The target was the Era-type G domain of the GTPase Era from Buchnera aphidicola subsp. Schizaphis graminum: YCGYIAIVGKPNVGKSTLINEIIENEISITSKKKNTTQKNILGIKTKQLHQFIYVDTPGIYLNNEKDDSFKIIKSSILILFIVDRTVWKTDDEIVLNKIKKNKIPIICVINKIDKILDKSIILPHINFLLKKINPIEIIPISAKKRENIVLLENLIYPYLPN

The starting binder was a nanobody (VHH): QLQLVETGGGLVKPGGSLRLSCVVSGFTPERYMDAWVRQAPGKELEWVSSIISSVGYIYYEDSVKGRFTISTDNAKNTLYLQMSSLKPEDTAVYYCARITVTDSLQGLYHWGQGTQVTVSS

A model of the two together, with the target as the first chain:
């Protein structure tokens, strides 16, 4: 079986970097954008008999209701909502409102945690995101430094269909 | 009221090891961050390491990466800093801290008294 994992977030939050780090661990299949029939696919990870299809959803933050992103969200088993450090802007709010209606589990991923100089603001921001998003899990990572990538994969794994 | 008590400091030769402990007593909310912060003579406070175990967050200052390990024992409400390969520049007063968040989403610091670590031949 395969399951769609939707990746949502505004541009430059590090979606591609995160997917490359996840894929490099155990990839037997690499999908190049030019060689796929679906432009939204960021990567495919195979683990035993299962495939995790990681897909981008640009239509969500562009507010394009006709884009395939909305169909992908509806058929996803899980949403990774990627946010940038301690920044929450209007674009993040718009994305949240669009995905929240689908009742698909959300993991909030705080990327670029290594770039936060003032460590004292991290915990207040986590509490803010927990209240704002109500995710099933929240995890700070650094995709660039490969911090907490294995922990993130372990949080995703239970959503494998049997 | 939250109380934090550090132990385990002392004099050690370069290359040696120490384990700092911080016992926390009193009521703590569900989510908090624990930290080790140090102050060398004549210098500003420096964040050494931080942990938010509930979300798997761990931070190390670059100068201590690979040499220091932060950990917690929730059953004992105790924070640890395992220090190895100690250098003279690690000489400082080491403080533990627990940071909690108020209902208004502001950080509230709770500090220990500090423990002296001296690395010298």

The site centered on a helical stretch of the target, where nonpolar Ile122, Leu123, Pro124 and Ile126 lay among polar Lys119, Ser120 and Asn127. It also took in helical Ile113 and Leu151, strand residues Ile138 to Pro140, and loop residue Asn148.

All structures here were computer models of the complex, and all binding outcomes were predicted from them, not measured. Numbering runs sequentially along each chain, without an antibody scheme. Each mutant was compared with its parent, the best design up to that point.

## Mutant 1: R31L/M33Q

Binder Arg31 and Met33 lay in CDR1. The starting nanobody could not be placed reliably on the target, so neither had assignable contacts.

Predicted affinity was higher, and this mutant became the parent. Leu31 rested on target Leu123, Ile126 and Asn127, while Gln33 met Leu123. Leucine plausibly suited this largely nonpolar helix face, though the two mutations could not be credited separately.

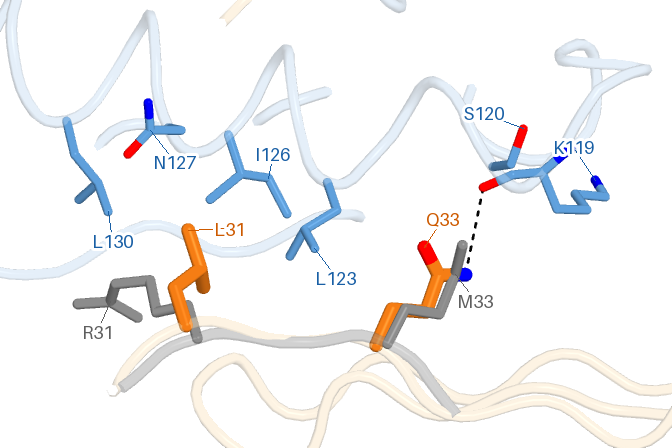
R31L/M33Q near target Leu123, Ile126 and Asn127, with old side chains gray, new ones orange and target residues blue. These views use one predicted model apiece and draw its polar contacts as dashes; the discussion ignores those that don't recur across predictions.

## Mutant 2: T102D/Y109H

In the binder's CDR3, Thr102 had no lasting target contact, while Tyr109 lay against target Ser120 and hydrogen-bonded to it.

The calculation strongly favored the pair, which was carried forward. Asp102 still had no steady partner, His109 only grazed Ser120, and binder Ile99 now reached that serine. The smaller ring may have let the loop settle differently, but the contacts did not explain so large a gain.

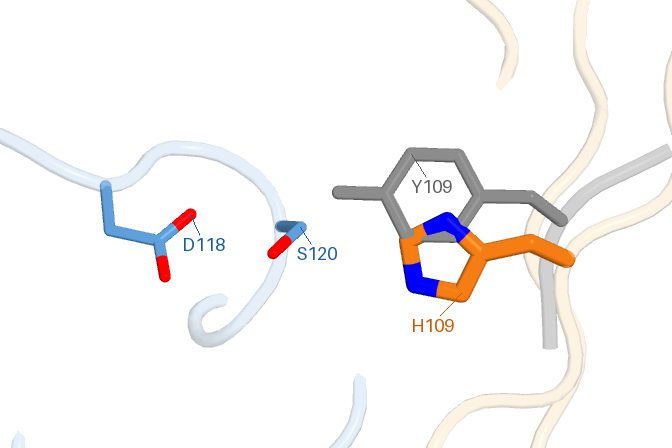
Y109H beside target Asp118 and Ser120.

## Mutant 3: I99M/V101L

Within CDR3, Ile99 touched target Ser120 and Leu123, and Val101 touched Leu123 and Asn127.

These mutations were expected to hurt, and the parent stayed. Both new residues kept those partners, and Leu101 added target Pro124. However, binder Trp47 left Lys119 and Ser120, and binder Val55 left Ile126. The longer side chains may have pushed other parts of the nanobody away.

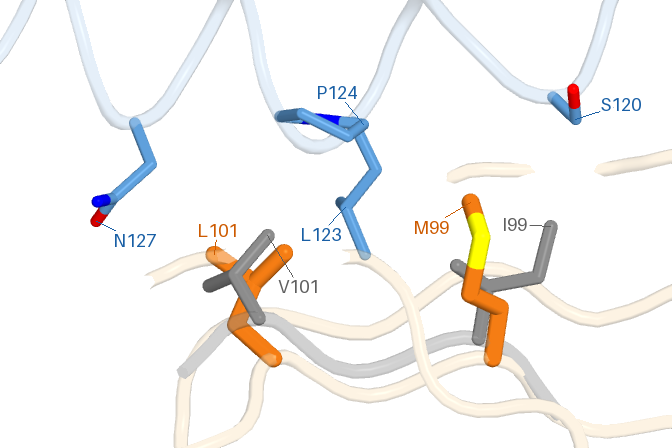
I99M/V101L with target Ser120, Leu123, Pro124 and Asn127.

## Mutant 4: L31F/V55Y/V101L

Binder Leu31 and Val101 shared target Leu123 and Asn127. Leu31 also met Ile126, and Val55 of CDR2 covered target Ile126 and Pro140.

Predicted affinity was much lower, and the mutant was dropped. No dependable binding arrangement emerged. All three side chains had grown, so crowding was a reasonable guess, although no single mutation could be blamed.

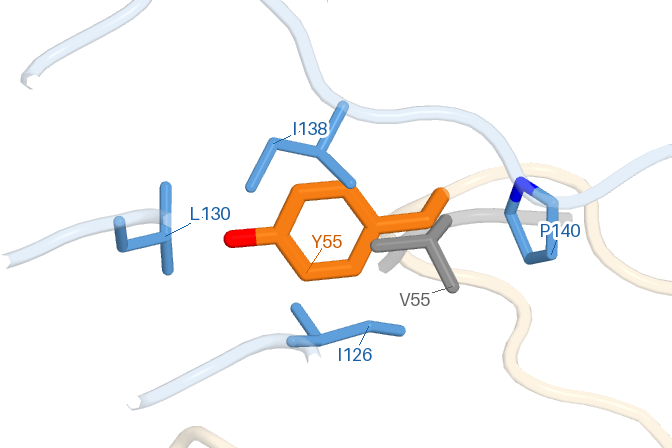
V55Y among target Ile126, Leu130, Ile138 and Pro140.

## Mutant 5: Y57W/V101Y/G107L

Tyr57 of CDR2 sat against target Ile113, Ile122 and Pro140. In CDR3, Val101 contacted target Leu123 and Asn127, and Gly107 brushed Pro124.

The set was heavily disfavored by the calculation and was not kept. The model could no longer position the binder with confidence. Extra hydrophobic surface pays only when it fits, and these larger groups may together have exceeded the available room.

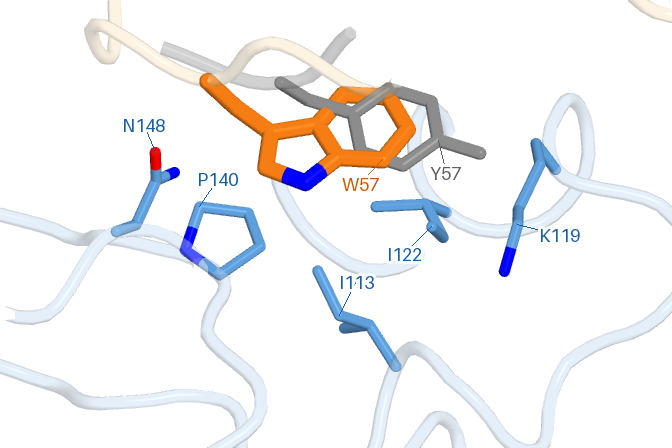
Y57W near target Ile113, Ile122 and Pro140.

## Mutant 6: Y57V/T100N

Here binder Tyr57, the partner of target Ile113, Ile122 and Pro140, became smaller. Thr100 in CDR3 had only skimmed target Leu123.

The pair was expected to hurt badly, so the parent remained. There was no trustworthy complex to inspect. Valine probably could not span the nonpolar patch as the ring had, though Asn100 may also have contributed.

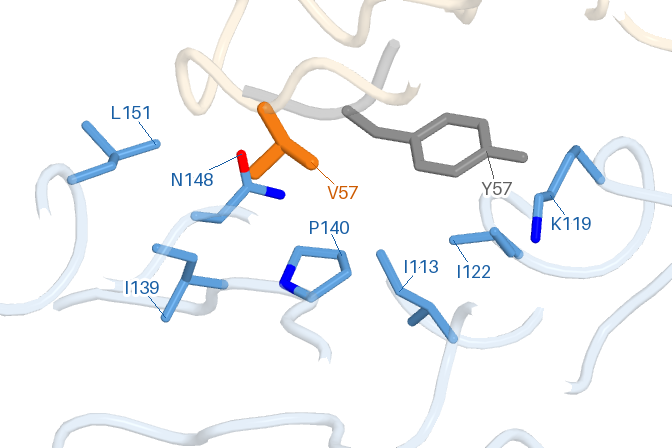
Y57V with target Ile113, Ile122, Pro140 and their neighbors.

## Mutant 7: L31R/Q33M

This pair restored the original CDR1. In the parent, Leu31 covered target Leu123, Ile126 and Asn127, while Gln33 touched Leu123 and hydrogen-bonded to the backbone of target Lys119.

Predicted affinity fell, and the reversion was discarded. Arg31 moved to target Leu130, and Met33 lay against Lys119 and Leu123 without the hydrogen bond. Binder Trp47, Val55 and Ile99 lost contacts, although Leu105 gained some, and binder Lys65 approached the like charge of target Lys145. Losing glutamine's amide, a good partner for backbone, was one plausible cost.

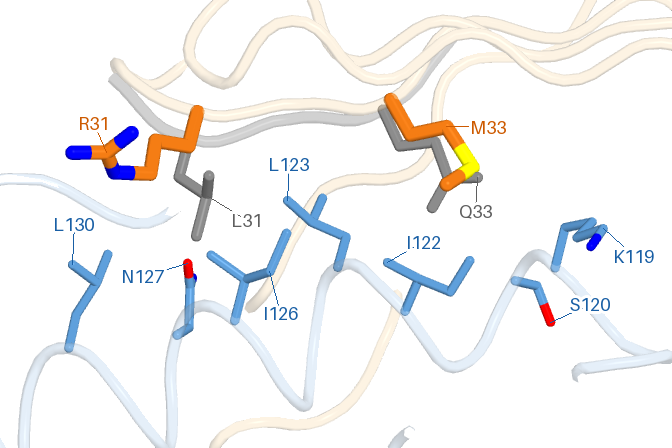
L31R/Q33M along target Lys119, Leu123, Ile126, Asn127 and Leu130.

## Mutant 8: L31I/S53P/G107P

Binder Leu31 spanned target Leu123, Ile126 and Asn127. Ser53 in CDR2 had no consistent partner, and Gly107 in CDR3 lightly touched target Pro124.

The calculation strongly disfavored this mutant, leaving the parent in place. Ile31 retained only Leu123. Pro107 met Pro124 and binder Leu105 reached target Phe128, but binder Ile52 lost Leu123 and Ile99 lost Ser120. Isoleucine's branching near the backbone may have fitted poorly, or Pro53 may have distorted CDR2.

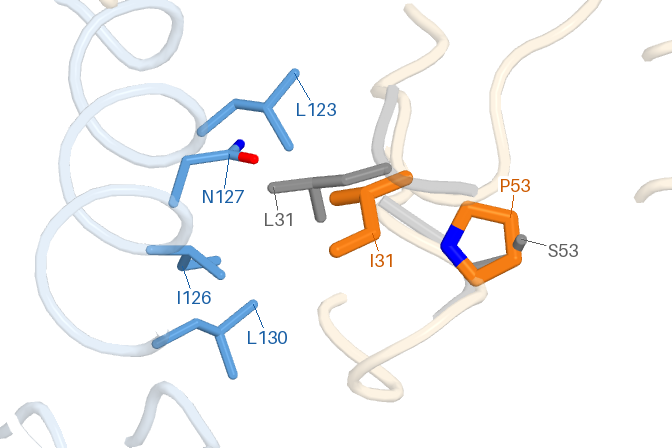
L31I/S53P with target Leu123, Ile126, Asn127 and Leu130.

## Mutant 9: G107W/H109S

Both CDR3 residues made only glancing contacts, Gly107 with target Pro124 and His109 with target Ser120.

Predicted affinity dropped sharply, and neither mutation was retained. The binder had no well-defined placement. Tryptophan may have been too bulky so near the helix, or histidine may have supported the loop's shape. A faint contact was no guarantee that a position could change freely.

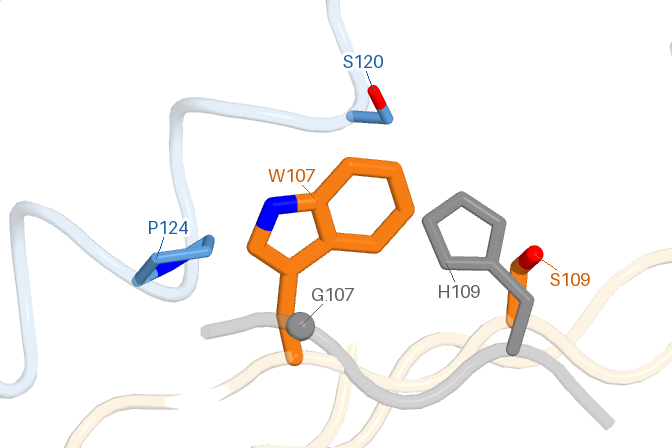
G107W/H109S beside target Ser120 and Pro124.

## Mutant 10: I52H/V55Q/H109Q

In CDR2, Ile52 lay on target Ile122 and Leu123, and Val55 on target Ile126 and Pro140. Binder His109 just reached Ser120.

This combination was expected to hurt greatly and was set aside. Its modeled position was too uncertain for assigning contacts. Polar groups give up water when buried, and these nonpolar target side chains probably offered nothing in compensation.

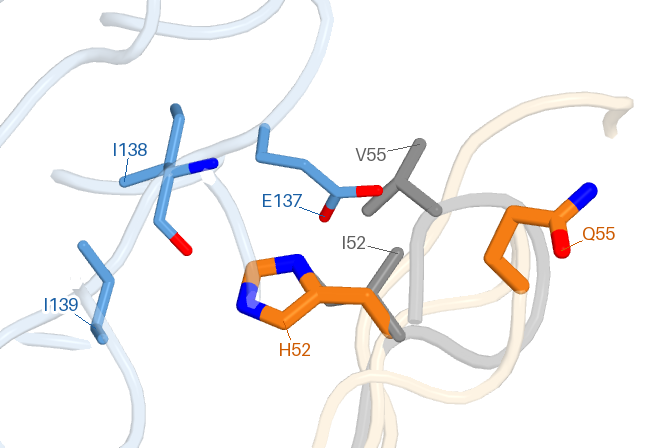
I52H/V55Q near target Glu137, Ile138 and Ile139, with the old binder overlaid on the new pose.

## Mutant 11: G56M/Y59D

Gly56 of CDR2 made a backbone hydrogen bond to target Asn148, and nearby Tyr59 leaned on target Lys119.

The pair was strongly disfavored by the calculation and went no further. Met56 touched target Leu151 but lacked the hydrogen bond. Asp59 formed a salt bridge with Lys119 while sitting close to target Glu147, and binder Trp47 and Val55 lost contacts. Charge repulsion and lost packing may have outweighed the new ion pair.

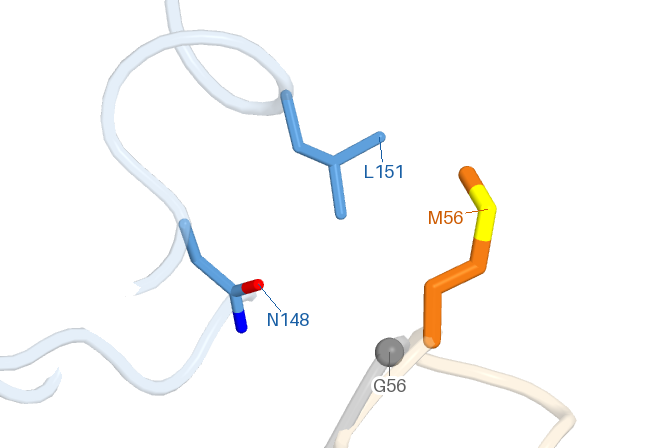
G56M with target Asn148 and Leu151.

## Mutant 12: G56T/I99L/G107I

The binder's Gly56 bonded through its backbone to target Asn148, Ile99 contacted Ser120 and Leu123, and Gly107 grazed Pro124.

Much lower predicted affinity ruled this mutant out. Thr56 kept the bond and added target Ile139 and Leu151, and Ile107 met Ser120 and Pro124. Yet binder residues 52 and 99 lost Leu123, Val55 lost Pro140, and Gln33 lost its bond to Lys119. New contacts at the edges seemed to come at the expense of the center.

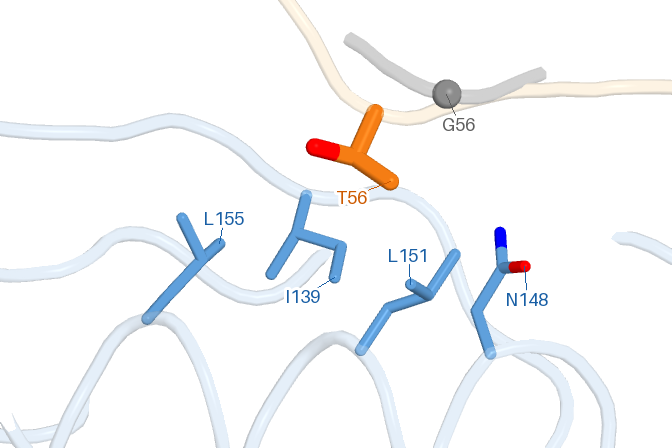
G56T among target Ile139, Asn148, Leu151 and Leu155.

## Mutant 13: Y57F/G107P

Binder Tyr57 rested on target Ile113, Ile122 and Pro140, while Gly107 scarcely reached Pro124.

The changes were expected to hurt, and the parent was kept. Phe57 held the same partners, Pro107 met Ser120 and Pro124, and binder His109 hydrogen-bonded to Ser120. Binder Asp62 paired with target Lys145 but neared Glu147. Meanwhile, binder Leu31 and Val55 lost some packing, and Gly56 lost its bond to Asn148. The tyrosine hydroxyl may have helped position CDR2, though its removal was not tested alone.

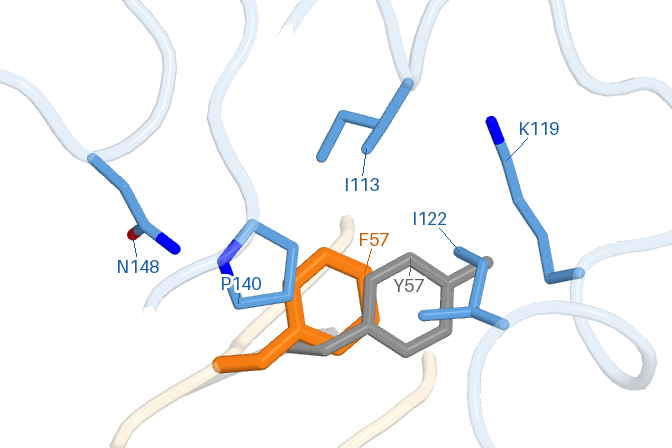
Y57F near target Ile113, Ile122, Pro140 and Asn148.

## Mutant 14: Q106E/G107P

The CDR3 neighbors Gln106 and Gly107 each made marginal contact with target Pro124.

Predicted affinity was essentially unchanged, so the parent stood. Glu106 remained peripheral, and Pro107 settled on target Ser120 and Pro124, perhaps offsetting the loss of Ile126 by binder Val55 and of Ser120 by Ile99. Proline thus appeared tolerable here, which cast suspicion on its companion mutations in mutants 8 and 13.

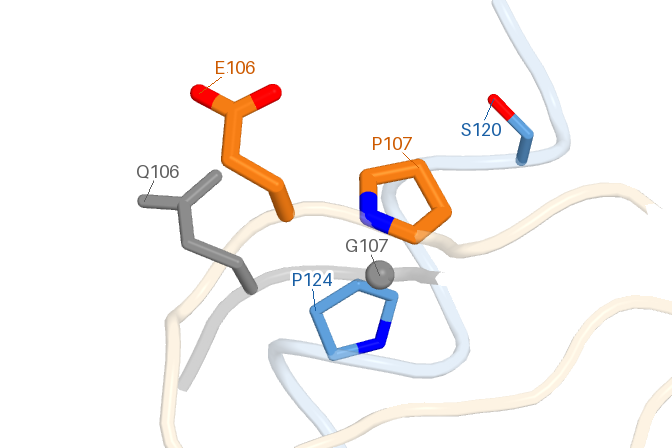
Q106E/G107P beside target Ser120 and Pro124.

## Mutant 15: L31Q/I52M/V101Q

Binder Leu31, Ile52 and Val101, one from each CDR, converged on target Leu123. Between them they also covered Ile122, Ile126 and Asn127.

The calculation disfavored this mutant by a wide margin, and it was dropped. No convincing docked arrangement remained. Exchanging branched hydrocarbons for polar glutamines and a flexible methionine probably weakened the nonpolar cluster around Leu123.

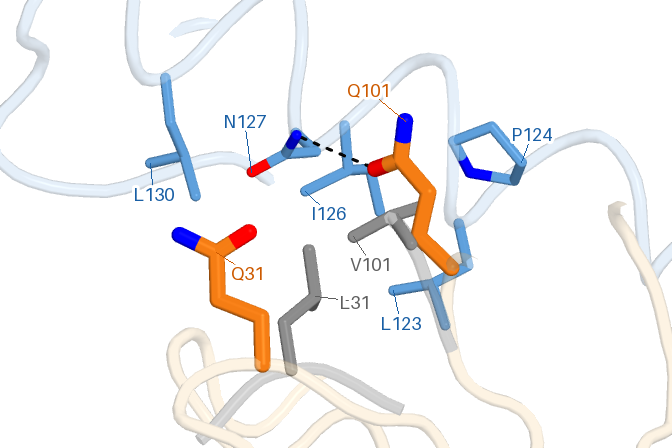
L31Q/V101Q with target Leu123, Pro124, Ile126 and Asn127.

## Mutant 16: L105G/G107P

Leu105 of CDR3 skimmed target Pro124, Asn127 and Phe128, and Gly107 skimmed Pro124.

The pair was expected neither to help nor to hurt and was not adopted. Gly105 barely reached Pro124, while Pro107 sat against it. Binder His109 gained a hydrogen bond to Ser120, but Gly56 lost its bond to Asn148 and Ile99 left Ser120. The leucine side chain apparently contributed little.

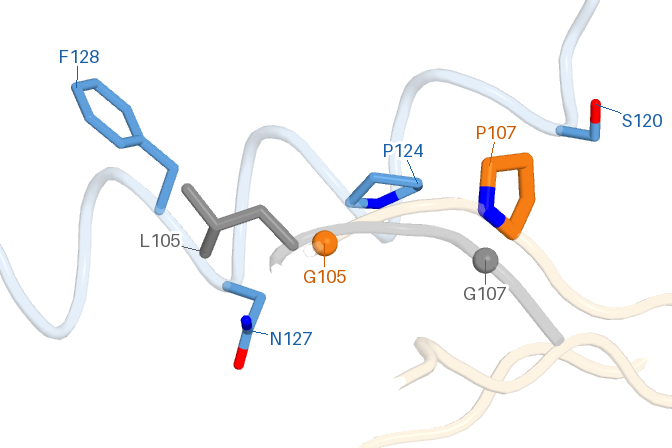
L105G/G107P near target Ser120, Pro124, Asn127 and Phe128.

## Mutant 17: L31R/G56N

Binder Leu31 lay across target Leu123, Ile126 and Asn127, and the Gly56 backbone bonded to target Asn148.

The calculation showed no clear preference, and the parent continued. Arg31 again shifted to target Leu130, while Asn56 kept the bond and added Leu151. Binder Leu105 gained Asn127 and Phe128, and Ile99 lost Leu123. Either Asn56 compensated for the arginine, or the cost in mutant 7 had come mainly from replacing Gln33.

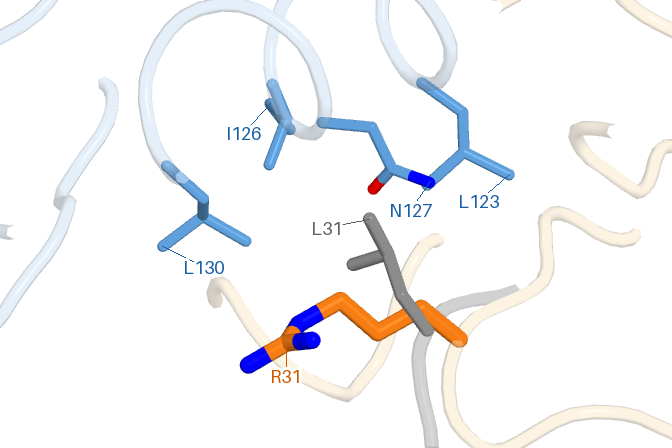
L31R with target Leu123, Ile126, Asn127 and Leu130.

## Mutant 18: L105G/Q106G/G107P

These consecutive CDR3 residues all brushed target Pro124, and Leu105 also lightly touched Asn127 and Phe128.

Predicted affinity was slightly higher, making this the new parent. Pro107 lay against target Ser120 and Pro124, both glycines stayed marginal, and binder Ile99 loosened from Ser120 and Leu123. Only Q106G distinguished this design from mutant 16, so added backbone freedom may have helped seat the proline, although the difference was small.

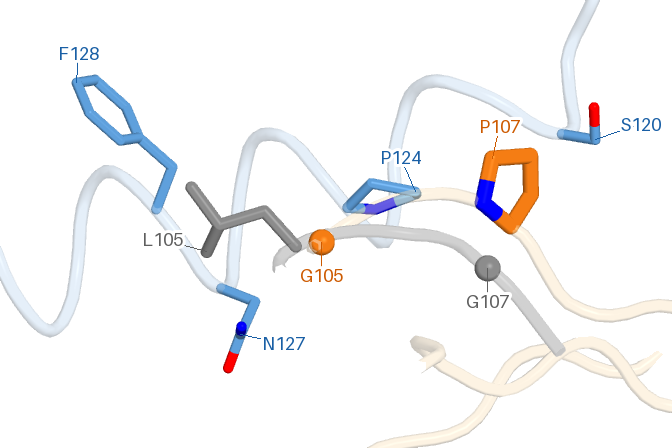
L105G/G107P alongside target Ser120, Pro124, Asn127 and Phe128.

## Mutant 19: I52V/I99F/G105W

In the new parent, Ile52 contacted target Ile122 and Leu123. Binder Ile99 only grazed Ser120 and Leu123, as Gly105 did Pro124.

These mutations were expected to hurt considerably and were not kept. Val52 lost Ile122, Phe99 hardly touched Leu123, and Trp105 found no stable partner. Binder Trp47, Tyr57 and Val101 also lost contacts, though Lys65 gained a salt bridge to target Glu147. Shortening residue 52 may have loosened the core, while the added rings supplied no replacement packing.

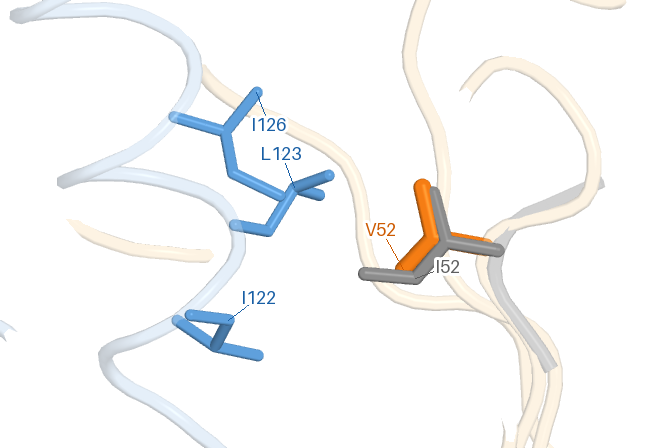
I52V beside target Ile122, Leu123 and Ile126.

## The resulting design

The best design overall was mutant 18, carrying R31L/M33Q/T102D/L105G/Q106G/G107P/Y109H: QLQLVETGGGLVKPGGSLRLSCVVSGFTPELYQDAWVRQAPGKELEWVSSIISSVGYIYYEDSVKGRFTISTDNAKNTLYLQMSSLKPEDTAVYYCARITVDDSGGPLHHWGQGTQVTVSS

Its predicted affinity was far higher than that of the starting nanobody, and its interface was modeled with moderate confidence.

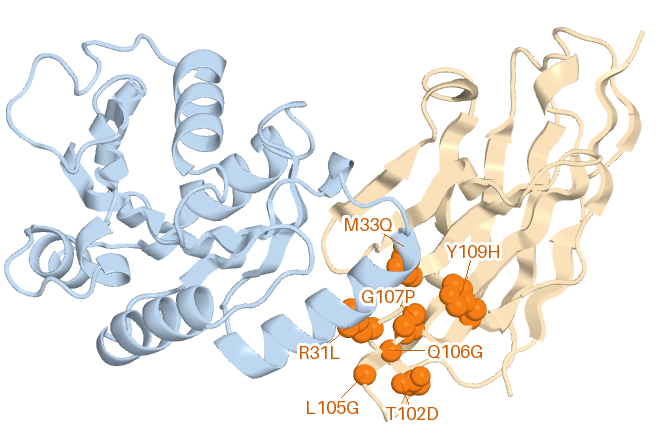
The whole final complex, with the target pale blue, the binder pale orange and side chains that differ from the start as orange spheres.

## What the target wanted

The predictions favored medium-sized aliphatic side chains around target Ile122, Leu123 and Ile126, supplied by binder Leu31, Ile52, Val55 and Val101, although Arg31 was tolerated alongside Asn56. They favored tyrosine at binder position 57, against target Ile113, Ile122 and Pro140, with Tyr59 and framework Trp47 covering target Lys119. Polar anchoring came from binder Gln33 to the Lys119 backbone and from the Gly56 backbone to target Asn148. In CDR3, Asp102 and His109 were strongly favored as a pair, and two glycines followed by Pro107, facing target Ser120 and Pro124, were slightly favored.

The calculation generally disfavored combinations that enlarged, shortened or polarized the central nonpolar residues, placed large side chains at binder position 107, or put aspartate at position 59 near target Glu147. Because mutations came in groups, these preferences remained inferences. Across the series, preserving the fit around target Leu123 appeared to matter more to predicted affinity than adding salt bridges or contacts at the rim.